Mutating a minibinder against a putative restriction endonuclease domain

The target is a putative restriction endonuclease domain-containing protein from Archangiaceae.

Target sequence: MNALTLGSPVTAHLEAYPSRRPGALPRAVRPVNPRAAALHAYATSQLGAELISTYGAGRGIPGSWLLLSGLEIHLGQSLLAPDLMGWRREHLPRLPRNSSGIALAPDWVCEVLSHPDERAQLLPLYAREGIPHVWLVDPEVRTLEELELDGRRYSLRALHSGAETIRAEPFSALELSLRLLWAE

Starting minibinder: SSALDRYMSRIESELEEVRERRKKRDEDGDDDDDEEEDERDRLLEEDLEELLESLQELKKKSQ

Here is the predicted structure of the unmutated complex.
Amino acid sequence: MNALTLGSPVTAHLEAYPSRRPGALPRAVRPVNPRAAALHAYATSQLGAELISTYGAGRGIPGSWLLLSGLEIHLGQSLLAPDLMGWRREHLPRLPRNSSGIALAPDWVCEVLSHPDERAQLLPLYAREGIPHVWLVDPEVRTLEELELDGRRYSLRALHSGAETIRAEPFSALELSLRLLWAE
Amino acid sequence: SSALDRYMSRIESELEEVRERRKKRDEDGDDDDDEEEDERDRLLEEDLEELLESLQELKKKSQ
């Protein structure tokens, strides 16, 4: 369901859709090639599992997070669906009964990139909504960009790559081995 | 530093490809219906330029 576009020609998507665009933008050309889709799914799933294992323990645990994947969320005039998203439990203690109505901006999002256009299209949208932390994961080049909002734009805190073991904000208690994200 | 250098080289190649696409589009004189593609390429070009600047700064500070 997605559709809409903002990654396919933005005009067509906005015109054909009630201006709702999944994925923040539908990726401009989502990889229709099965390998690229598998790499995306693998990295997303592995990262989600690592984060949930350390930070997803649930309500009442200090420092825990509510972590989701694949959900469309409505922020301001935007419809966003980051590949992974998270709220500190202090800000969003549990899923609302009506999850399709989450209007609170995540404290962190991650996009697992499958096309170069996504970075350029998504970062301004995330910045406008005030999301403090963004990770961009590229399974083709095996990188993770650690971004932090600085005013109206993101600042690159670090570029991590390959098989590094990292501690990246906002999840610095997790010692993340990047090797886990790549399907090989 | 070698991994950072390889990533920067890849970003430079992508930037060159975007610039070449835009140049060819301009030279073909097509007026057309490429406006949305060119806007996408313009945003991509700007983003890649900024990313390279950020990576260069990161490299300088880590040396």
């Amino acid at each position: 369901m997605n559709a809409l576009t903002l990654g396919s020609p933005v005009t067509a998507h906005l015109e054909a859709y009630p201006s709702r665009r999944p994925g923040a933008l539908p990726r401009a050309v989502r990889p229709v090639n099965p390998r690229a889709a598998a790499l995306h799914a693998y990295a997303t799933s592995q990262l989600g599992a690592e984060l949930i294992s350390t930070y997803g323990a649930g309500r009442g645990i200090p420092g825990s997070w509510l972590l989701l994947s694949g959900l469309e969320i409505h922020l301001g005039q935007s419809l966003l669906a980051p590949d992974l998203m998270g709220w500190r439990r202090e800000h969003l203690p549990r899923l609302p009964r009506n999850s399709s109505g989450i209007a609170l901006a995540p404290d962190w999002v991650c996009e697992v990139l499958s096309h170069p256009d996504e970075r350029a299209q998504l970062l301004p949208l995330y910045a406008r909504e005030g999301i403090p932390h963004v990770w961009l994961v590229d399974p083709e080049v095996r990188t993770l960009e650690e971004l932090e909002l600085d005013g109206r734009r993101y600042s690159l805190r670090a570029l991590h790559s390959g098989a590094e073991t990292i501690r990246a904000e906002p999840f610095s208690a997790l010692e993340l081995s990047l090797r886990l994200l790549w399907a090989e | 530093s070698s991994a950072l250098d390889r990533y920067m080289s890849r970003i430079e190649s992508e930037l060159e490809e975007v610039r070449e696409r835009r140049k060819k589009r301009d030279e073909d004189g097509d007026d057309d219906d490429d406006e949305e593609e060119d806007e996408r390429d313009r945003l991509l070009e700007e983003d890649l330029e900024e990313l390279l600047e950020s990576l260069q700064e990161l490299k300088k500070k880590s040396q």

Nothing here is measured in a lab: every structure and every outcome is a computed prediction.

1. Is the E50D mutant predicted to improve on the starting binder? Result: Yes, it is an improvement. E50, on the binder's second helix, forms a salt bridge with target R153, and D50 keeps it. Aspartate carries the same charge on a shorter side chain, so it may give up less flexibility on pairing, though the contacts alone don't show why it does better. This mutant becomes the template, the best design so far, on which further mutations are made.

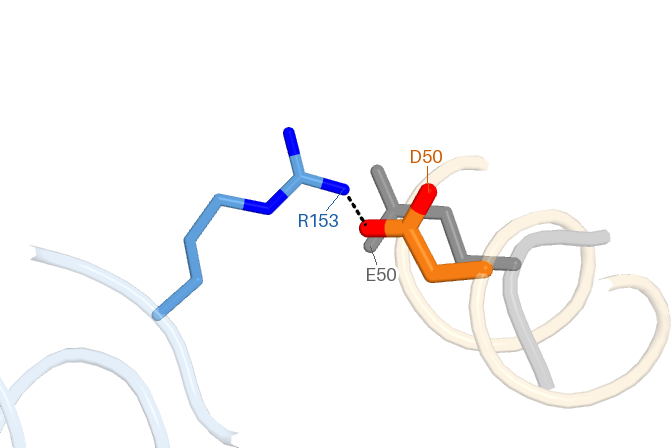
E50D beside target R153, with the old side chain in gray, the new one in orange and target residues in blue. Throughout, dashed lines are the polar contacts of just the one model drawn; only those that persist from model to model count as bonds in the text.

2. Is L51I+L58R expected to increase affinity for the target? Result: No, a large decrease is expected. In the template's second helix, L51 rests against target R119 and L58 against target L156 and A158. The mutant has no reliable placement on the target, so its new contacts can't be read. Burying arginine's charge in a nonpolar patch could be costly, but isoleucine's different shape may contribute too.

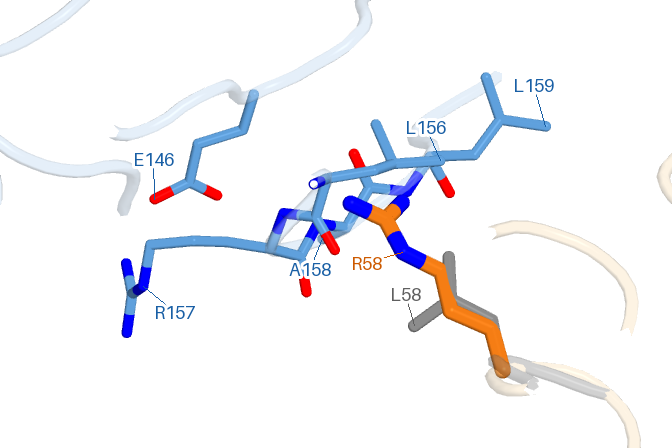
L58R overlaid on the template's pose, near target L156, R157, A158 and L159.

3. Is predicted binding preserved, improved or reduced by Y7I+E14A? Result: Greatly reduced, with no dependable binding arrangement. Both positions lie on the binder's first helix. Y7 lies against target V141, T143 and L159 and hydrogen bonds to target E145, while E14 has no steady partner. Isoleucine offers neither the broad ring nor the hydroxyl, which could explain the loss, but its effect can't be separated from that of E14A.

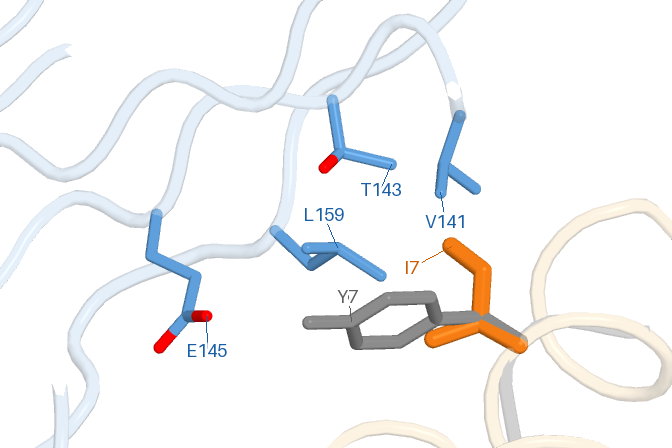
Y7I overlaid on the template's pose, with target V141, T143, E145 and L159.

4. What does E14V do to predicted affinity? Result: It lowers it sharply, and the binder's position becomes uncertain. Since E14 makes no consistent contact with the target in this template, the contacts don't explain the result. A position can matter without having an obvious partner.

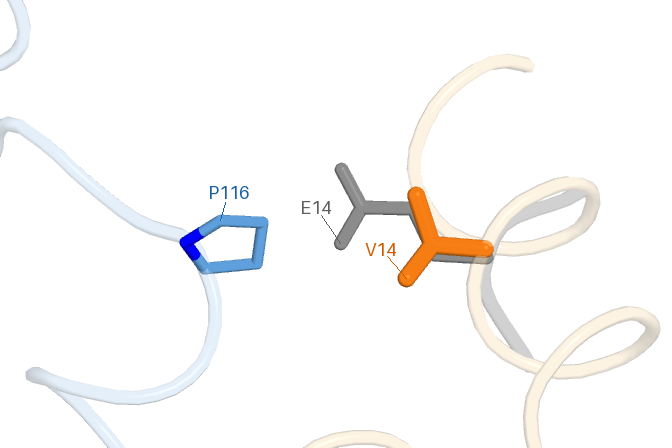
E14V overlaid on the template's pose, near target P116.

5. What is the net effect of D47Q on modelled binding? Result: A large net loss. D47, on the second helix, sits against target R119 and A120 and forms a salt bridge with that arginine. Glutamine is polar, but it is longer and neutral, and the mutant finds no convincing fit. The site probably depends on aspartate's charge, its short reach, or both.

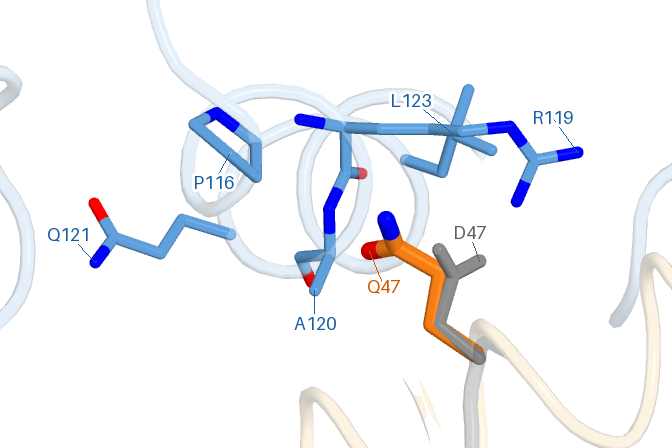
D47Q overlaid on the template's pose, with target R119, A120 and their neighbors.

6. Is R40H+D47L predicted to be an improvement on the template? Result: No, it is a long step backward, with no trustworthy complex. Binder R40, on the second helix, touches target D117, and histidine is shorter and mostly uncharged. Leucine at 47 cannot form the salt bridge with target R119. That loss fits the D47Q result, although either mutation could be doing damage here.

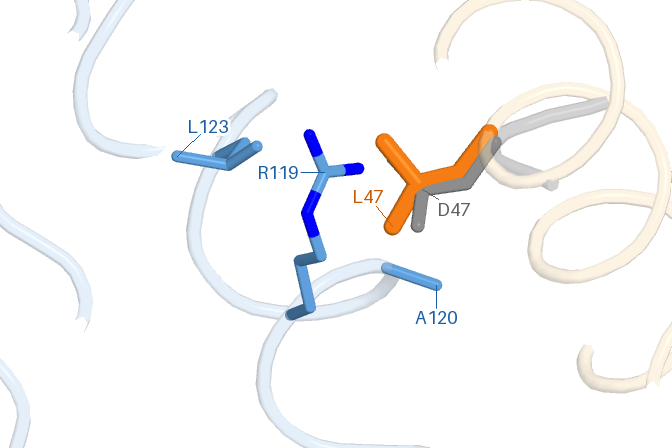
D47L overlaid on the template's pose, with target R119, A120 and L123.

7. Should we expect L58K to increase affinity? Result: No, expect a steep decrease. Binder L58 covers the nonpolar side chains of target L156 and A158, and with lysine in its place the binder no longer docks convincingly. This lone mutation supports the suspicion raised by L58R: the patch appears to suit a hydrophobic side chain better than a positively charged one.

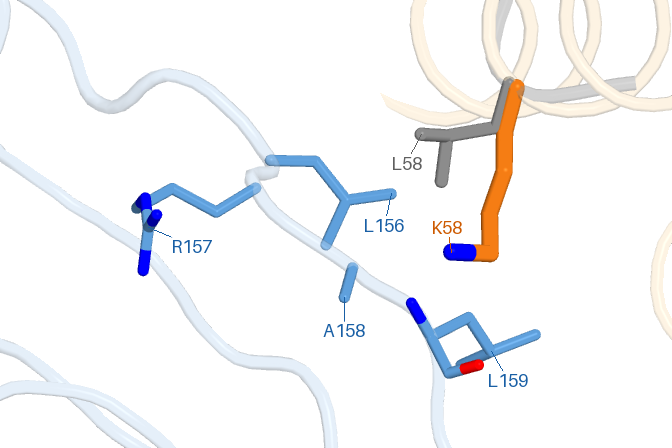
L58K overlaid on the template's pose, near target L156, R157, A158 and L159.

8. Does A3V+D47E preserve, improve or reduce predicted binding? Result: It reduces it severely, leaving the binding mode unresolved. A3, near the start of the first helix, only grazes target S161. Glutamate at 47 retains the charge that pairs with target R119 but extends it by one carbon. Charge alone may therefore be insufficient, though the bulkier valine at 3 could also be responsible.

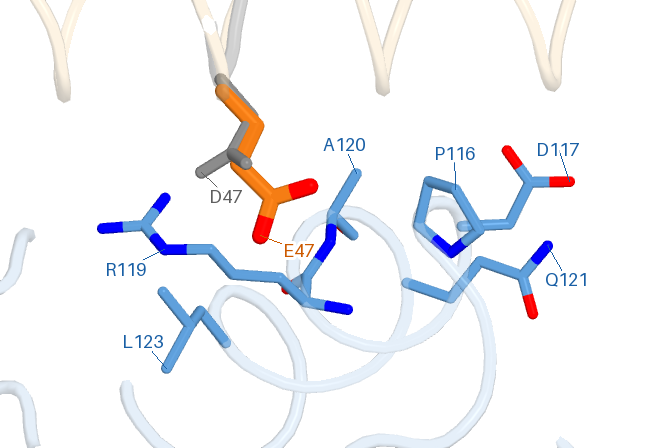
D47E overlaid on the template's pose, with target R119, A120 and their neighbors.

9. What happens to predicted affinity with L43F+L55Y? Result: It falls a long way. On the second helix, L43 just brushes target A120, while L55 nestles against target L156 and L159. Both become larger aromatic residues, and the mutant's contacts are too uncertain to interpret. Crowding is a plausible cause, but this pair doesn't say at which position.

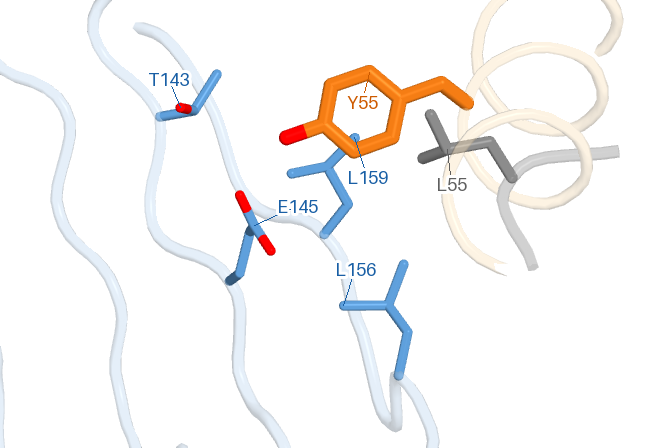
L55Y with target T143, E145, L156 and L159.

10. On balance, how does L44I+L51I change modelled binding? Result: It brings a heavy loss, with no well-defined fit. Binder L44 lightly touches target P116, D117 and A120, and binder L51 leans on target R119. Isoleucine is as large as leucine but branches next to the backbone, which may disturb the packing. L51I now appears in two losing mutants, though never by itself.

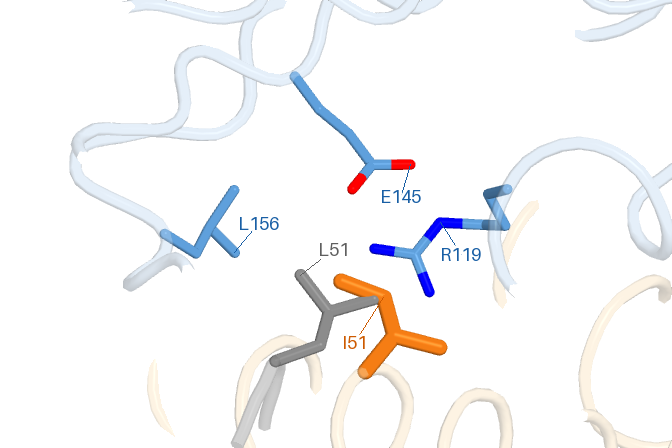
L51I with target R119, E145 and L156.

11. Is the R40N mutant predicted to beat the template? Result: No, it falls far behind, and its placement is unreliable. Binder R40 reaches the acidic target residue D117, whereas asparagine is short and neutral. Losing that contact may matter in this template, and asparagine's weaker preference for helices could add to the cost.

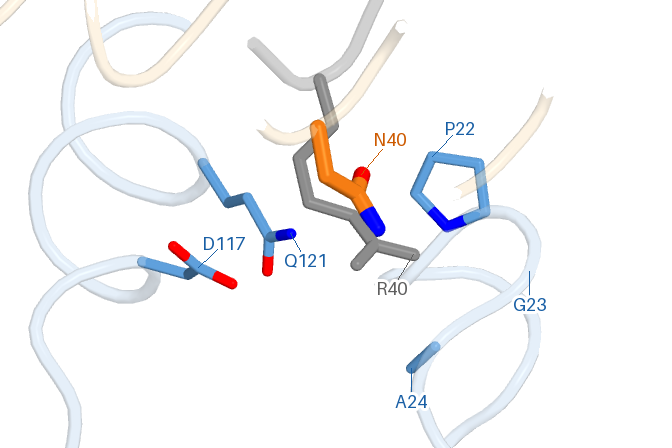
R40N with target D117, Q121, P22, G23 and A24.

12. Is a rise in affinity expected from L55F? Result: No, a large drop is expected. Phenylalanine keeps position 55 hydrophobic, yet the fit that leucine makes with target L156 and L159 gives way to an uncertain complex. Taken with L55Y, this suggests that the site has trouble accommodating a rigid ring, with or without a hydroxyl.

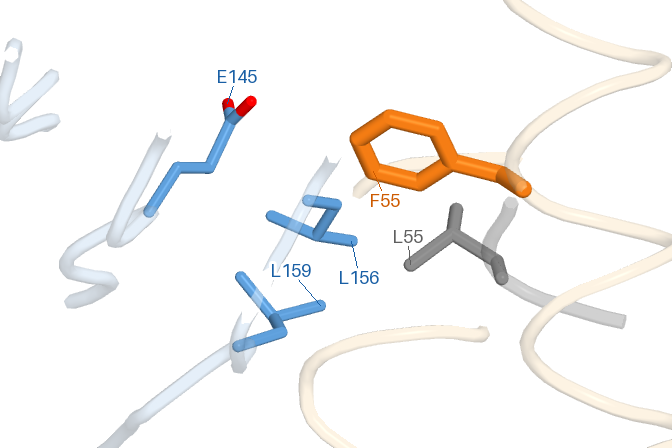
L55F with target E145, L156 and L159.

13. Is modelled binding preserved, improved or reduced after D47F? Result: Strongly reduced, with no credible docking. An aromatic ring can sometimes stack against arginine, but nothing here suggests that it can replace the salt bridge from binder D47 to target R119. Like glutamine, phenylalanine removes the charge and adds bulk beside target A120.

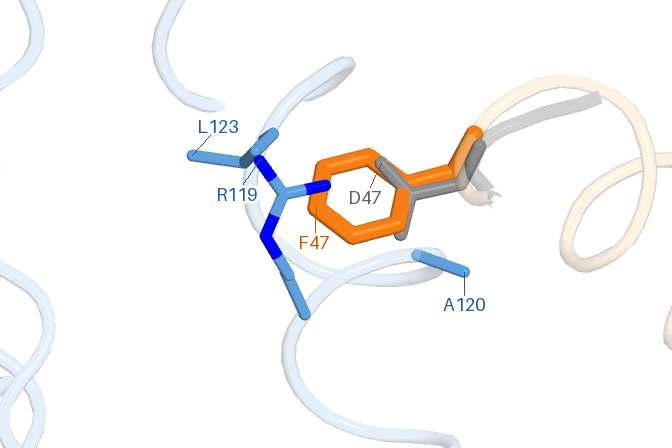
D47F overlaid on the template's pose, with target R119, A120 and L123.

14. What does D47A+L58V do to computed affinity? Result: It lowers it greatly, and the binder has no settled position. Alanine removes the carboxylate facing target R119, while valine has less reach than leucine toward target L156 and A158. Both mutations trim side chains that make contacts in the template, so neither can be singled out.

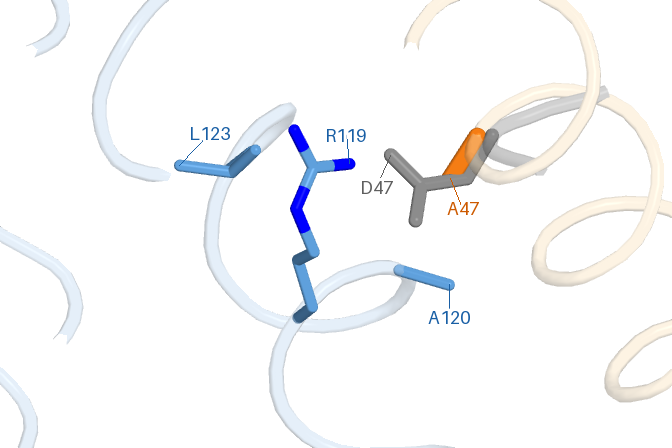
D47A overlaid on the template's pose, with target R119, A120 and L123.

15. What is the predicted net effect of A3L+R40Y on binding? Result: A major loss, without a complex reliable enough to inspect. Leucine adds bulk where binder A3 skims target S161, and tyrosine removes the positive charge next to target D117. The result agrees with R40N, but A3L may share the blame.

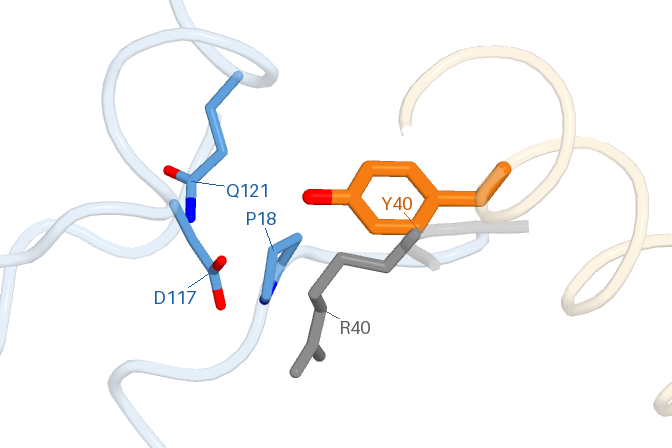
R40Y with target P18, D117 and Q121.

16. Is R10Y+L44V predicted to improve on the template? Result: Yes, by a wide margin. On the first helix, R10 contacts target V141, and Y10 lies against both V141 and target P116. On the second, V44 sits firmly against target D117 and A120, which L44 only brushed. Binder E14 also gains a hydrogen bond to target H115 and contact with P116, and binder Y7 now presses against target E145. A ring suits the nonpolar surfaces of proline and valine, and a smaller residue at 44 may let the helix settle closer, but neither mutation is tested alone. Both are carried into the new template, along with E50D.

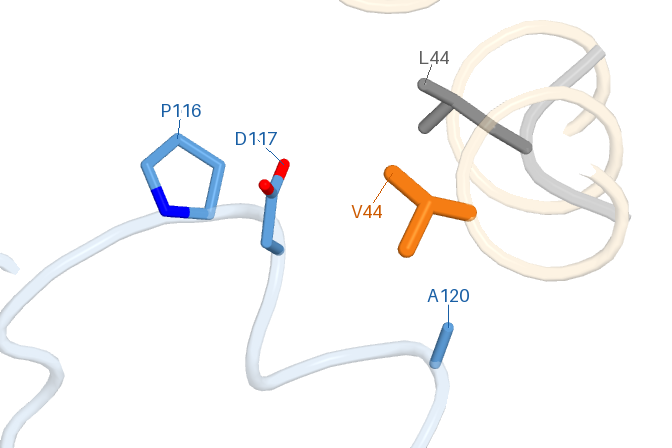
L44V with target P116, D117 and A120.

17. Is Y7K+R40E expected to raise affinity over this template? Result: No, a decrease is expected. Binder Y7 spans target V141, T143, E145 and L159 and hydrogen bonds to E145. K7 keeps only V141 from that set and forms a salt bridge with target D138. Position 40 trades a faint contact with target Q121 for one with target R152. The binder shifts: its A3, L4 and E36 meet target E140, V141 and R152 respectively, the last through a salt bridge. Meanwhile, binder Y10 loses V141 and binder E14 loses target H115 and P116. The new contacts apparently don't repay the lost ones.

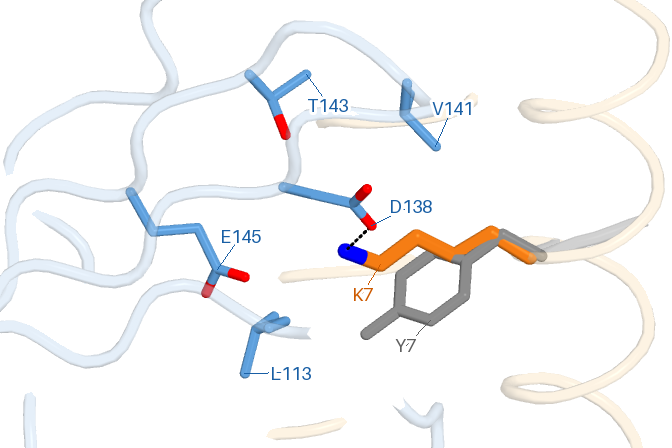
Y7K with the old binder laid onto the new pose, showing target D138, V141, T143 and E145.

18. With Y7K alone, is predicted binding preserved, improved or reduced? Result: Greatly reduced. K7 again pairs with target D138 and touches target V141, giving up the tyrosine's other contacts. The binder shifts, bringing its A3, L4 and L43 against target E140, V141 and R153 respectively, while its Y10 and E14 lose the same contacts as before. Tyrosine at 7 thus seems to hold the first helix in place. The milder loss with R40E suggests that glutamate helps in the shifted arrangement, perhaps by favoring the approach to target R152.

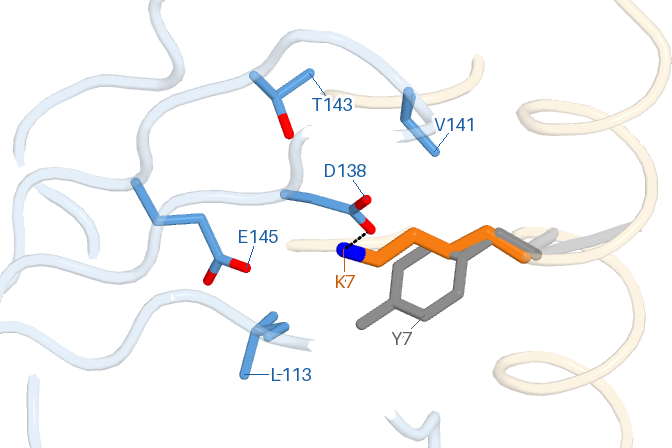
Y7K with the old binder laid onto the new pose, beside target L113, D138, V141, T143 and E145.

The best design overall is mutant 16, which carries R10Y+L44V+E50D. It is predicted to bind far better than the starting design, and its interface is modelled with confidence.

Final minibinder: SSALDRYMSYIESELEEVRERRKKRDEDGDDDDDEEEDERDRLVEEDLEDLLESLQELKKKSQ

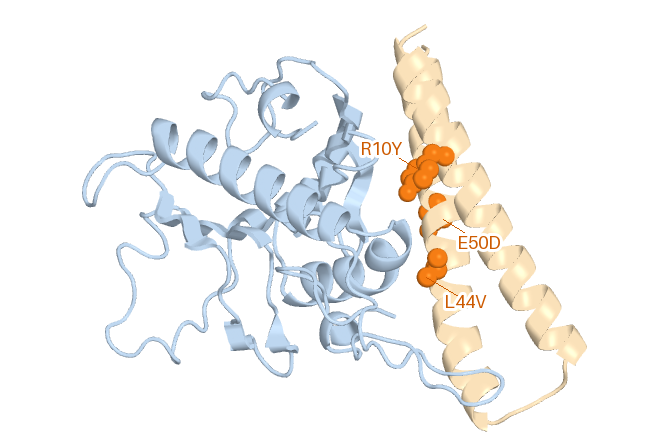
The whole final complex, with the target in pale blue, the binder in pale orange and the side chains that differ from the start as orange spheres.

So what does this target want from a binder? On the first helix, the predictions favor tyrosine at 7, with its ring across target V141, T143 and L159 and its hydroxyl bonded to target E145. Binder Y10 and I11 cover target P116, binder E14 hydrogen bonds to target H115 despite lying near the like-charged target D117, and binder R21 forms a salt bridge with D117.

On the second helix, they favor short acidic side chains facing the target's arginines: D47 for R119 and D50 for R153. Compact valine at 44, favored together with Y10, fits against target D117 and A120. Binder L51 rests on target R119, and binder S54, L55 and L58 gather around target L156, with the two leucines also reaching target L159 and A158 respectively.

The clearest things to avoid, each predicted to be costly by itself, are lysine at 7 or 58, valine at 14, glutamine or phenylalanine at 47, phenylalanine at 55 and, at least in the earlier template, asparagine at 40. Matching the general chemistry is only part of the job, since the predictions also favor a particular length and shape of side chain at these sites.